Researcher: How does an antibody grip a site crowded with acidic side chains, with arginines scattered among them and a hydrophobic patch alongside? The target is the Fur-regulated basic protein FbpA from Geobacillus, and the binder is an antibody Fv.

The target sequence is: MMEGTKMGSLYRYFQKSEVEREMKRHNAIQQLRQMGINEFKGQRIDEFDYEELKWILAVERAKRDE

The starting design is: VH: QVQLVQSGAEVKKPGASVKVSCKASGYTFIIYDIHWVRQAPGQGLEWMGYISPYSGETNYHQNFKDRVTMTRDTSISTAYMELSRLRSDDTAVYYCARPIEKYTPRGGFDPWGQGTTVTVSS VL: DIVMSQSPSSLSASVGDRVTITCKSSQSLYDIFKQKDALAWYQQKPGKSPKLLIYWASSLHSGVPDRFSGSGSGTDFTLTISSLQPEDFATYYCQQYNLGWTFGQGTKLEIK

The two are predicted to dock like this:
Amino acid sequence: MMEGTKMGSLYRYFQKSEVEREMKRHNAIQQLRQMGINEFKGQRIDEFDYEELKWILAVERAKRDE
Amino acid sequence: QVQLVQSGAEVKKPGASVKVSCKASGYTFIIYDIHWVRQAPGQGLEWMGYISPYSGETNYHQNFKDRVTMTRDTSISTAYMELSRLRSDDTAVYYCARPIEKYTPRGGFDPWGQGTTVTVSS
Amino acid sequence: DIVMSQSPSSLSASVGDRVTITCKSSQSLYDIFKQKDALAWYQQKPGKSPKLLIYWASSLHSGVPDRFSGSGSGTDFTLTISSLQPEDFATYYCQQYNLGWTFGQGTKLEIK
Repeated sequence: MMEGTKMGSLYRYFQKSEVEREMKRHNAIQQLRQMGINEFKGQRIDEFDYEELKWILAVERAKRDE
Repeated sequence: QVQLVQSGAEVKKPGASVKVSCKASGYTFIIYDIHWVRQAPGQGLEWMGYISPYSGETNYHQNFKDRVTMTRDTSISTAYMELSRLRSDDTAVYYCARPIEKYTPRGGFDPWGQGTTVTVSS
Repeated sequence: DIVMSQSPSSLSASVGDRVTITCKSSQSLYDIFKQKDALAWYQQKPGKSPKLLIYWASSLHSGVPDRFSGSGSGTDFTLTISSLQPEDFATYYCQQYNLGWTFGQGTKLEIK
């Protein structure tokens, strides 16, 4: 069993980064839920991708900092 | 190589439950959601809900909310849909489907599973 | 739910014909983040799973022949097949994913 081959190591690295992206999306969803936000513009927050959720978080946090 | 393979056909009596499996291969299972869609004979497509394989969280259409349970087992890259208290009008082909895009339940669906025929008769 | 209405319910056409199928939604499908309409088109042959053709109203899915195109915006959408081929006889569905997921009732395209 060849662990850490050049191609195998690159494959594991890319899978890890994909999982980290999905983790960040679900963390963003939970942060919005903790703020009491379950929808944005009529859509449930679990329907958005991570980039959209980051934007929604920034908007909602700015409202609270006024 | 990206595919969803479903369990085989089922024949059930009214009042029973059915659990359909959907095994994913060729991609990272936990970064794409899994949707379930059914099609009664000679009818159109009806969306039932989805599950996030990452978190196990679900979103069910209101018509199925009381009778459907979607689960997954990430160790074998498999999603499940269980429909309880079956009626004759639950006779349909049941599909699992994956959004084309990572990290979102939205977008068009590709691939689809091959479908699982569930027949509910007395 | 957003209701999706397709027309016609069925049509007959010959190989080589230009075919259009329309889909109308009960509310706008425009997504402000994507700046696109959240609509897909599928082809389904008897006994087979649906096959994705078009997503985000006008984006052609990988491997789909360029005789297929999607157009429209807001609430009115069209799938066009520019020159019908024998393998295109099937049922076609639109689907919205702007608020939940809803399919149109389908359009059956038959050989004349």

Modeller: It has to balance charge, shape and the cost of pulling polar groups out of water. The structures and shifts in binding discussed here are all computed predictions, with no measurement behind them. Numbering runs sequentially along each chain. Binder residues are marked heavy or light, and unmarked ones belong to the target. Each design is compared with the reference, meaning the best design so far.

Researcher: What does heavy Y54R, in CDR-H2, do?

Modeller: It ranks far worse than the start. The tyrosine lies against E22, M23 and H26 on a target helix, whereas the arginine design cannot be placed with confidence. A positive charge near E22 might look attractive, but this surface seems to need a flat ring. The start remains the reference.

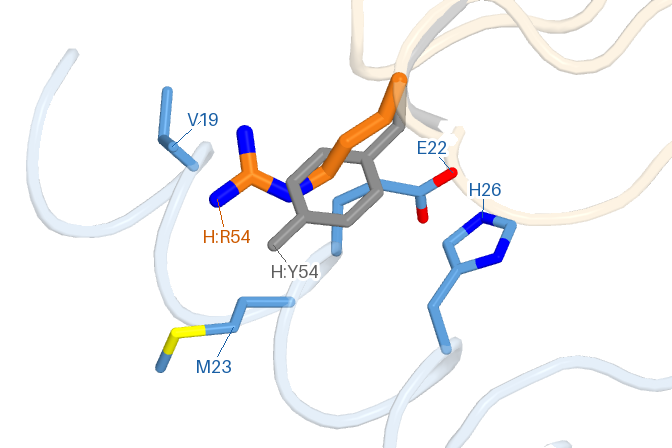
Heavy Y54R is laid onto the earlier pose near V19, E22, M23 and H26, with the old side chain gray, the new one orange and target residues blue. Dashes in these pictures mark polar contacts in a single prediction; the discussion ignores those that don't recur across predictions.

Researcher: And next door, heavy S55L?

Modeller: That design ranks worse and is dropped. The serine only grazes H26, and with leucine there is no reliable pose to inspect. A larger, greasier side chain may crowd this spot, though that is an inference.

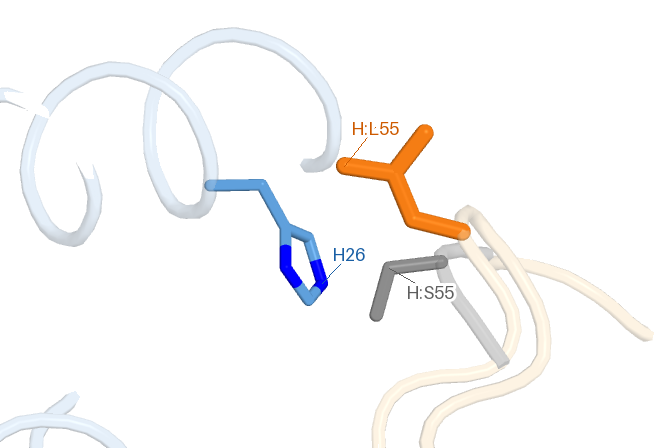
Heavy S55L is shown beside target H26.

Researcher: In CDR-H3, how does heavy T104D fare?

Modeller: It ranks far worse, so threonine stays. The threonine makes only glancing contact with R25, E47 and D49, and the variant's placement is uncertain. Repulsion from the target's nearby carboxylates plausibly outweighs anything an aspartate could gain from R25.

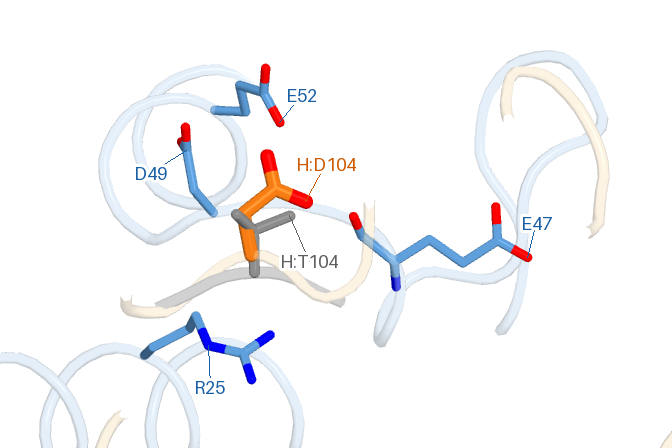
Heavy T104D is overlaid on the earlier pose, with target R25, E47, D49 and E52.

Researcher: What about heavy Y103G in the same loop?

Modeller: This one ranks better and becomes the reference. The tyrosine rests against E18, R21 and E22 while its backbone hydrogen-bonds to R25; glycine keeps just that backbone bond. Elsewhere, heavy T28 trades its hydrogen bond to E18 for contact with Q15, heavy I31 reaches V19, and light N98 loses a backbone bond to Q43. Perhaps a more flexible, less bulky loop settles more comfortably against the helix.

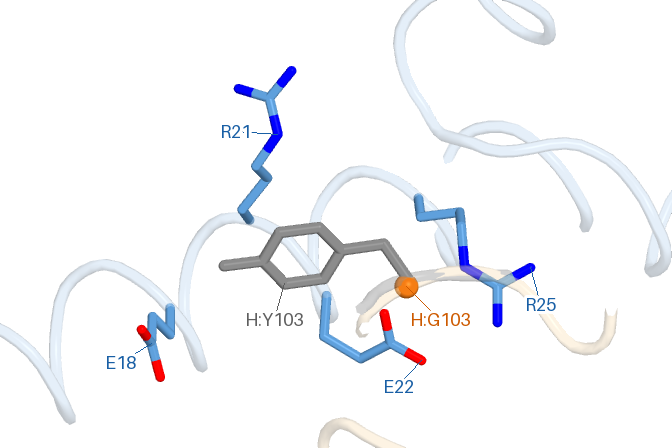
Heavy Y103G appears with target E18, R21, E22 and R25.

Researcher: From there, what happens with heavy G103D?

Modeller: The design ranks worse, and glycine is kept. Aspartate preserves the backbone bond to R25 but presses against E22, bringing like charges together. Heavy T28 also loses touch with Q15. Both tyrosine and aspartate trail glycine, which suggests that the backbone is the useful part of this position.

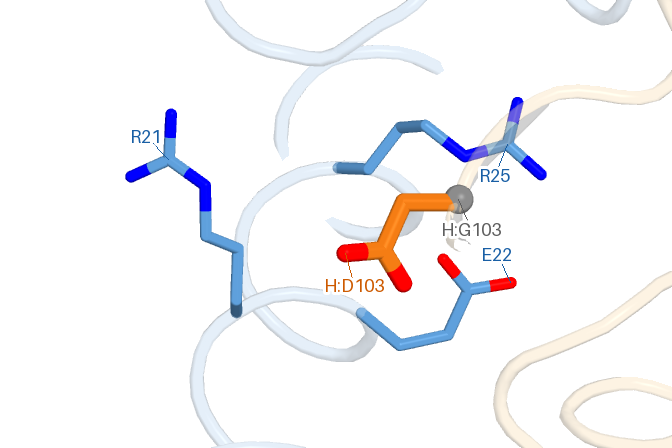
Heavy G103D is drawn near target R21, E22 and R25.

Researcher: Back in CDR-H2, how does heavy Y54F compare?

Modeller: It ranks about the same, so the reference keeps tyrosine. Phenylalanine covers E22, M23 and H26 just as tyrosine does. Taken with the arginine result, this suggests that the ring matters and the hydroxyl is dispensable.

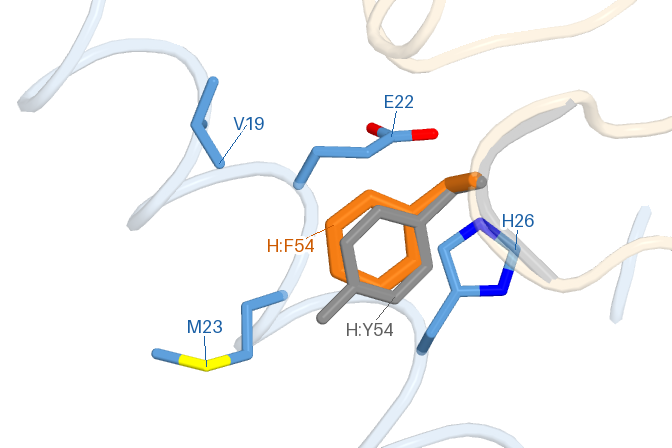
Heavy Y54F is shown against target V19, E22, M23 and H26.

Researcher: What of light F33Y, in CDR-L1?

Modeller: That change ranks far worse and is discarded. The phenylalanine nestles among F40, F48, E52, W55 and I56, a largely hydrophobic patch, while the tyrosine design has no dependable pose. The added hydroxyl may not fit, or may be buried without a partner to replace the water it gives up.

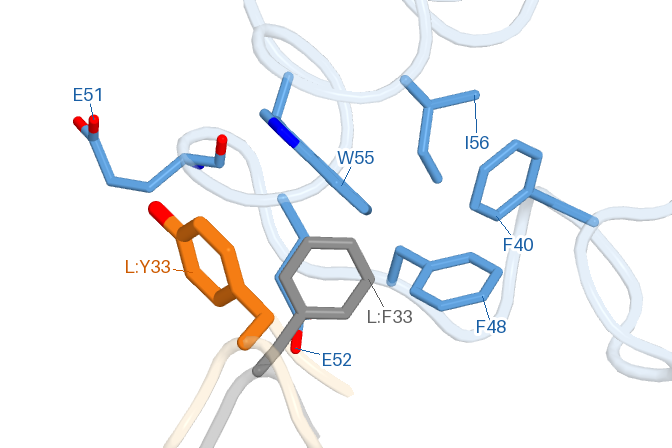
Light F33Y is pictured with target F40, F48, E51, E52, W55 and I56.

Researcher: And heavy K102S, in CDR-H3?

Modeller: Serine ranks better, and this design is the new reference. The lysine lies along E18 and forms a salt bridge with it, whereas serine makes no lasting contact with the target. Heavy T28 loses its contact with Q15 too. These losses don't explain the gain. One possibility is that desolvating and immobilizing the long lysine costs more than its salt bridge returns.

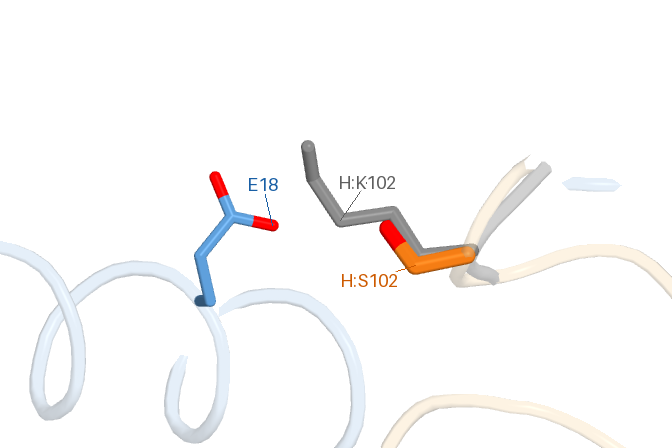
Heavy K102S appears beside target E18.

Researcher: On this new background, what does heavy Y54F do?

Modeller: Again it ranks level with the reference and is not carried forward. Either ring meets E22, M23 and H26, so the hydroxyl still appears to add little.

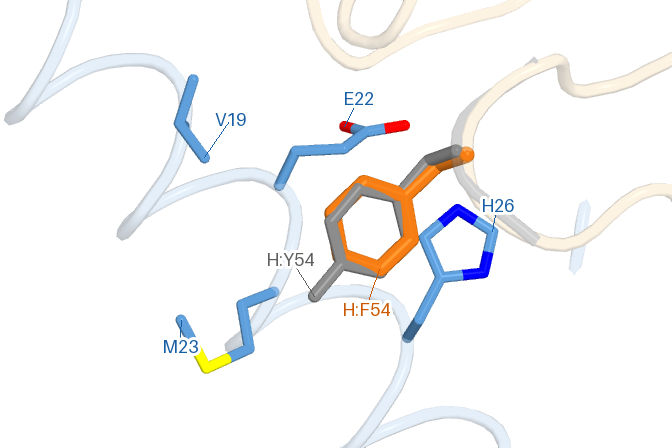
Heavy Y54F is drawn with target V19, E22, M23 and H26.

Researcher: How about heavy E57W, further along CDR-H2?

Modeller: The ranking is essentially unchanged, and glutamate stays. Its salt bridge with R33 gives way to a tryptophan leaning on R33 and D46. Hydrogen bonds also appear from heavy S55 to H26, heavy N59 to D46 and the light N98 backbone to Q43. The new contacts may simply offset the lost charge pair.

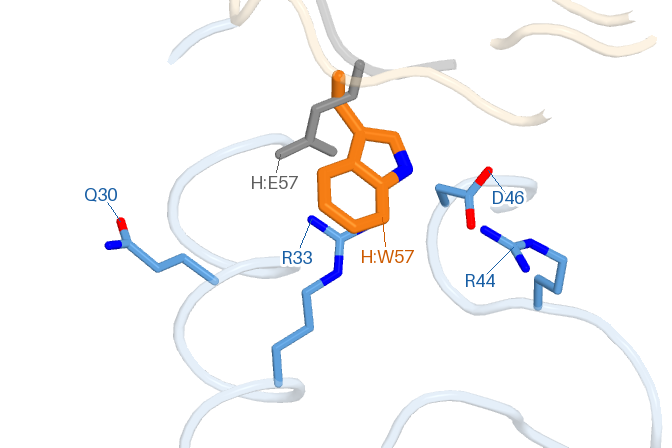
Heavy E57W is shown among target Q30, R33, R44 and D46.

Researcher: In CDR-H1, what comes of heavy I30R?

Modeller: It ranks worse, so isoleucine is retained. Both side chains touch V19, and the contacts alone don't separate them. A branched hydrocarbon is probably the more natural partner for valine, while arginine brings a charge that finds no salt bridge.

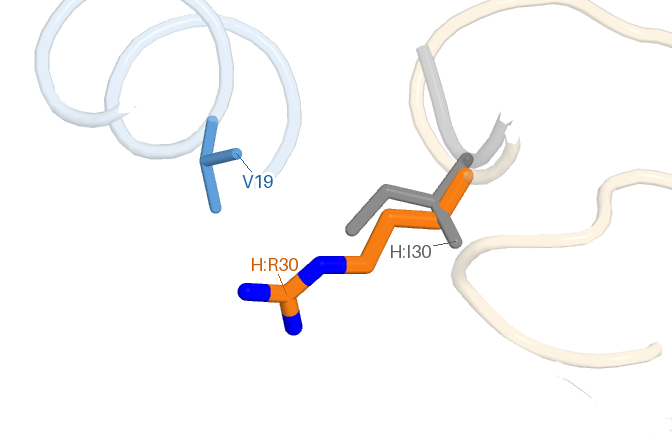
Heavy I30R is pictured next to target V19.

Researcher: And light I32L, in CDR-L1?

Modeller: This design ranks about even and is not adopted. Isoleucine touches K41, while leucine has no consistent contact; the light N98 backbone regains its hydrogen bond to Q43. The contact with K41 looks minor or easily compensated.

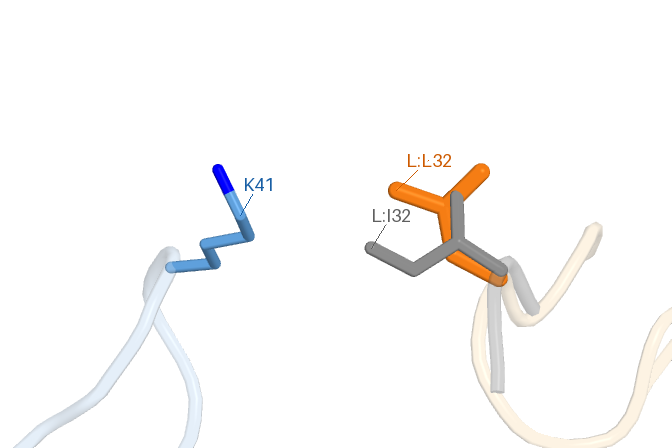
Light I32L appears with target K41.

Researcher: What does heavy D33Y do in CDR-H1?

Modeller: It ranks better and takes over as the reference. The aspartate forms a salt bridge with R25 in the starting design, but by this stage it only sits close to the like-charged E22. Tyrosine removes that charge, lies against R25, and hydrogen-bonds to both R25 and the backbone of D46. Heavy Y50 also gains packing and a hydrogen bond with E47. On the other side, heavy S52 loses its bond to H26 and heavy E57 comes near the acidic D46. Relieved repulsion and new contacts probably both help, but their shares cannot be separated.

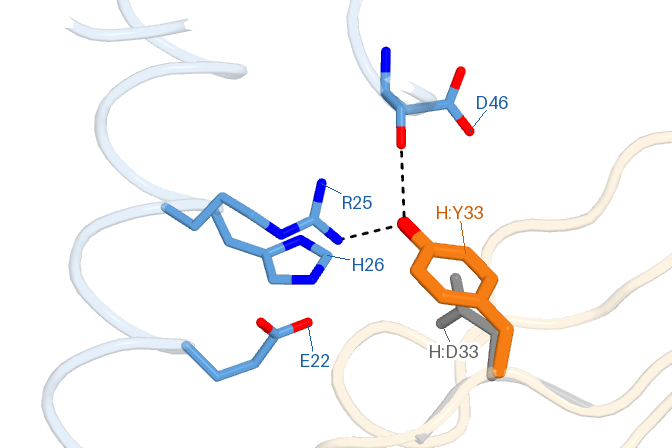
Heavy D33Y is drawn with target E22, R25, H26 and D46.

Researcher: How does light F33I turn out?

Modeller: Isoleucine ranks worse, and phenylalanine stays. The smaller side chain still meets F48, E52 and W55 but no longer reaches F40 or I56. Together with the tyrosine result, that points to a patch suited to a broad, wholly nonpolar ring.

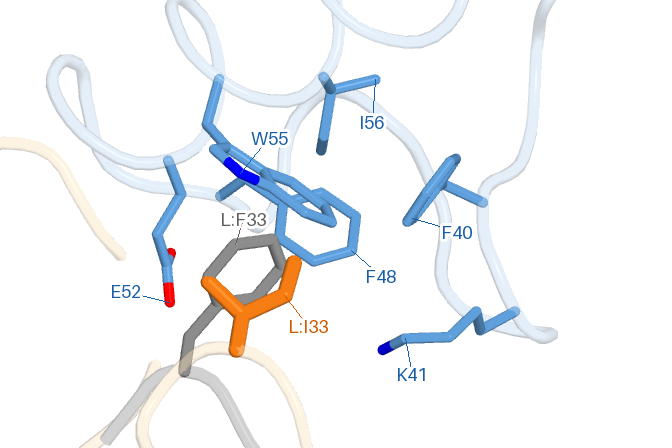
Light F33I is shown with target F40, K41, F48, E52, W55 and I56.

Researcher: What about heavy R106E, in CDR-H3?

Modeller: The charge reversal ranks far worse and is rejected. Arginine rests against Q43 and hydrogen-bonds to it, while the glutamate design yields no trustworthy arrangement. It likely gives up that contact and adds negative charge in the neighbourhood of E47.

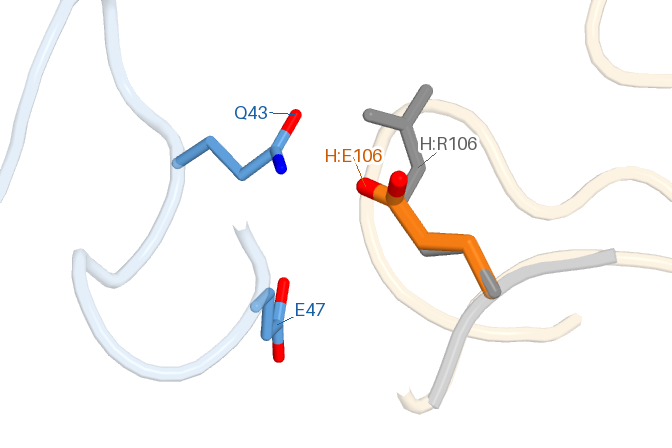
Heavy R106E is superimposed on the earlier pose, near target Q43 and E47.

Researcher: And heavy E57D?

Modeller: It ranks much the same, leaving the reference as it is. The shorter acid keeps both the salt bridge with R33 and the like-charge approach to D46. With tryptophan also neutral in effect, this position seems tolerant.

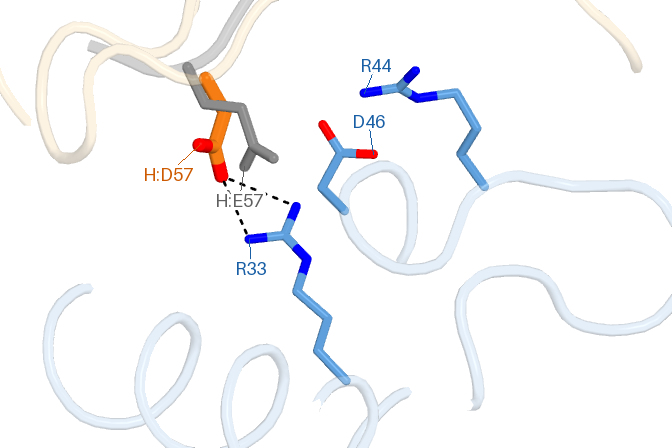
Heavy E57D is pictured with target R33, R44 and D46.

Researcher: Which design comes out best overall?

Modeller: The one carrying heavy D33Y, heavy K102S and heavy Y103G, with the light chain unchanged. It ranks far better than the start, and its interface is predicted with confidence.

Its sequence is: VH: QVQLVQSGAEVKKPGASVKVSCKASGYTFIIYYIHWVRQAPGQGLEWMGYISPYSGETNYHQNFKDRVTMTRDTSISTAYMELSRLRSDDTAVYYCARPIESGTPRGGFDPWGQGTTVTVSS VL: DIVMSQSPSSLSASVGDRVTITCKSSQSLYDIFKQKDALAWYQQKPGKSPKLLIYWASSLHSGVPDRFSGSGSGTDFTLTISSLQPEDFATYYCQQYNLGWTFGQGTKLEIK

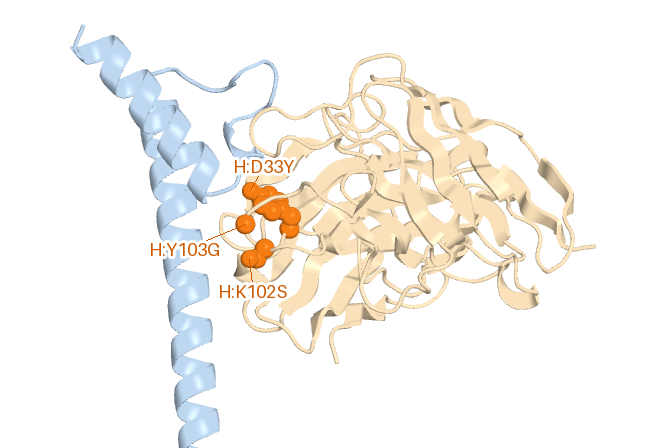
The whole final complex is shown with the target pale blue, the binder pale orange and the side chains that differ from the start as orange spheres.

Researcher: So what does this target want from a binder?

Modeller: The predictions favor well-placed aromatic rings: phenylalanine at light 33 in the patch around F48 and W55, tyrosine or phenylalanine at heavy 54 against M23 and H26, and tyrosine at heavy 33 linking R25 with the D46 backbone. They also favor isoleucine over arginine at heavy 30, beside V19. In CDR-H3 they prefer small residues, serine at heavy 102 and glycine at heavy 103, with threonine kept at heavy 104 and arginine at heavy 106.

In the modelled complex, heavy Y50, heavy N59, heavy P105 and light W101 gather around E47, and light K34 pairs with D49 and E52, although no change tests these positions. Heavy 57 leaves room for choice.

The predictions disfavor acids at heavy 33, 103, 104 and 106, near the target's own carboxylates, as well as leucine at heavy 55 and either a hydroxyl or a smaller side chain at light 33. Nor is positive charge a general answer to this acidic site, since arginine ranks worse at heavy 30 and far worse at heavy 54. Each side chain needs to suit its immediate neighbours.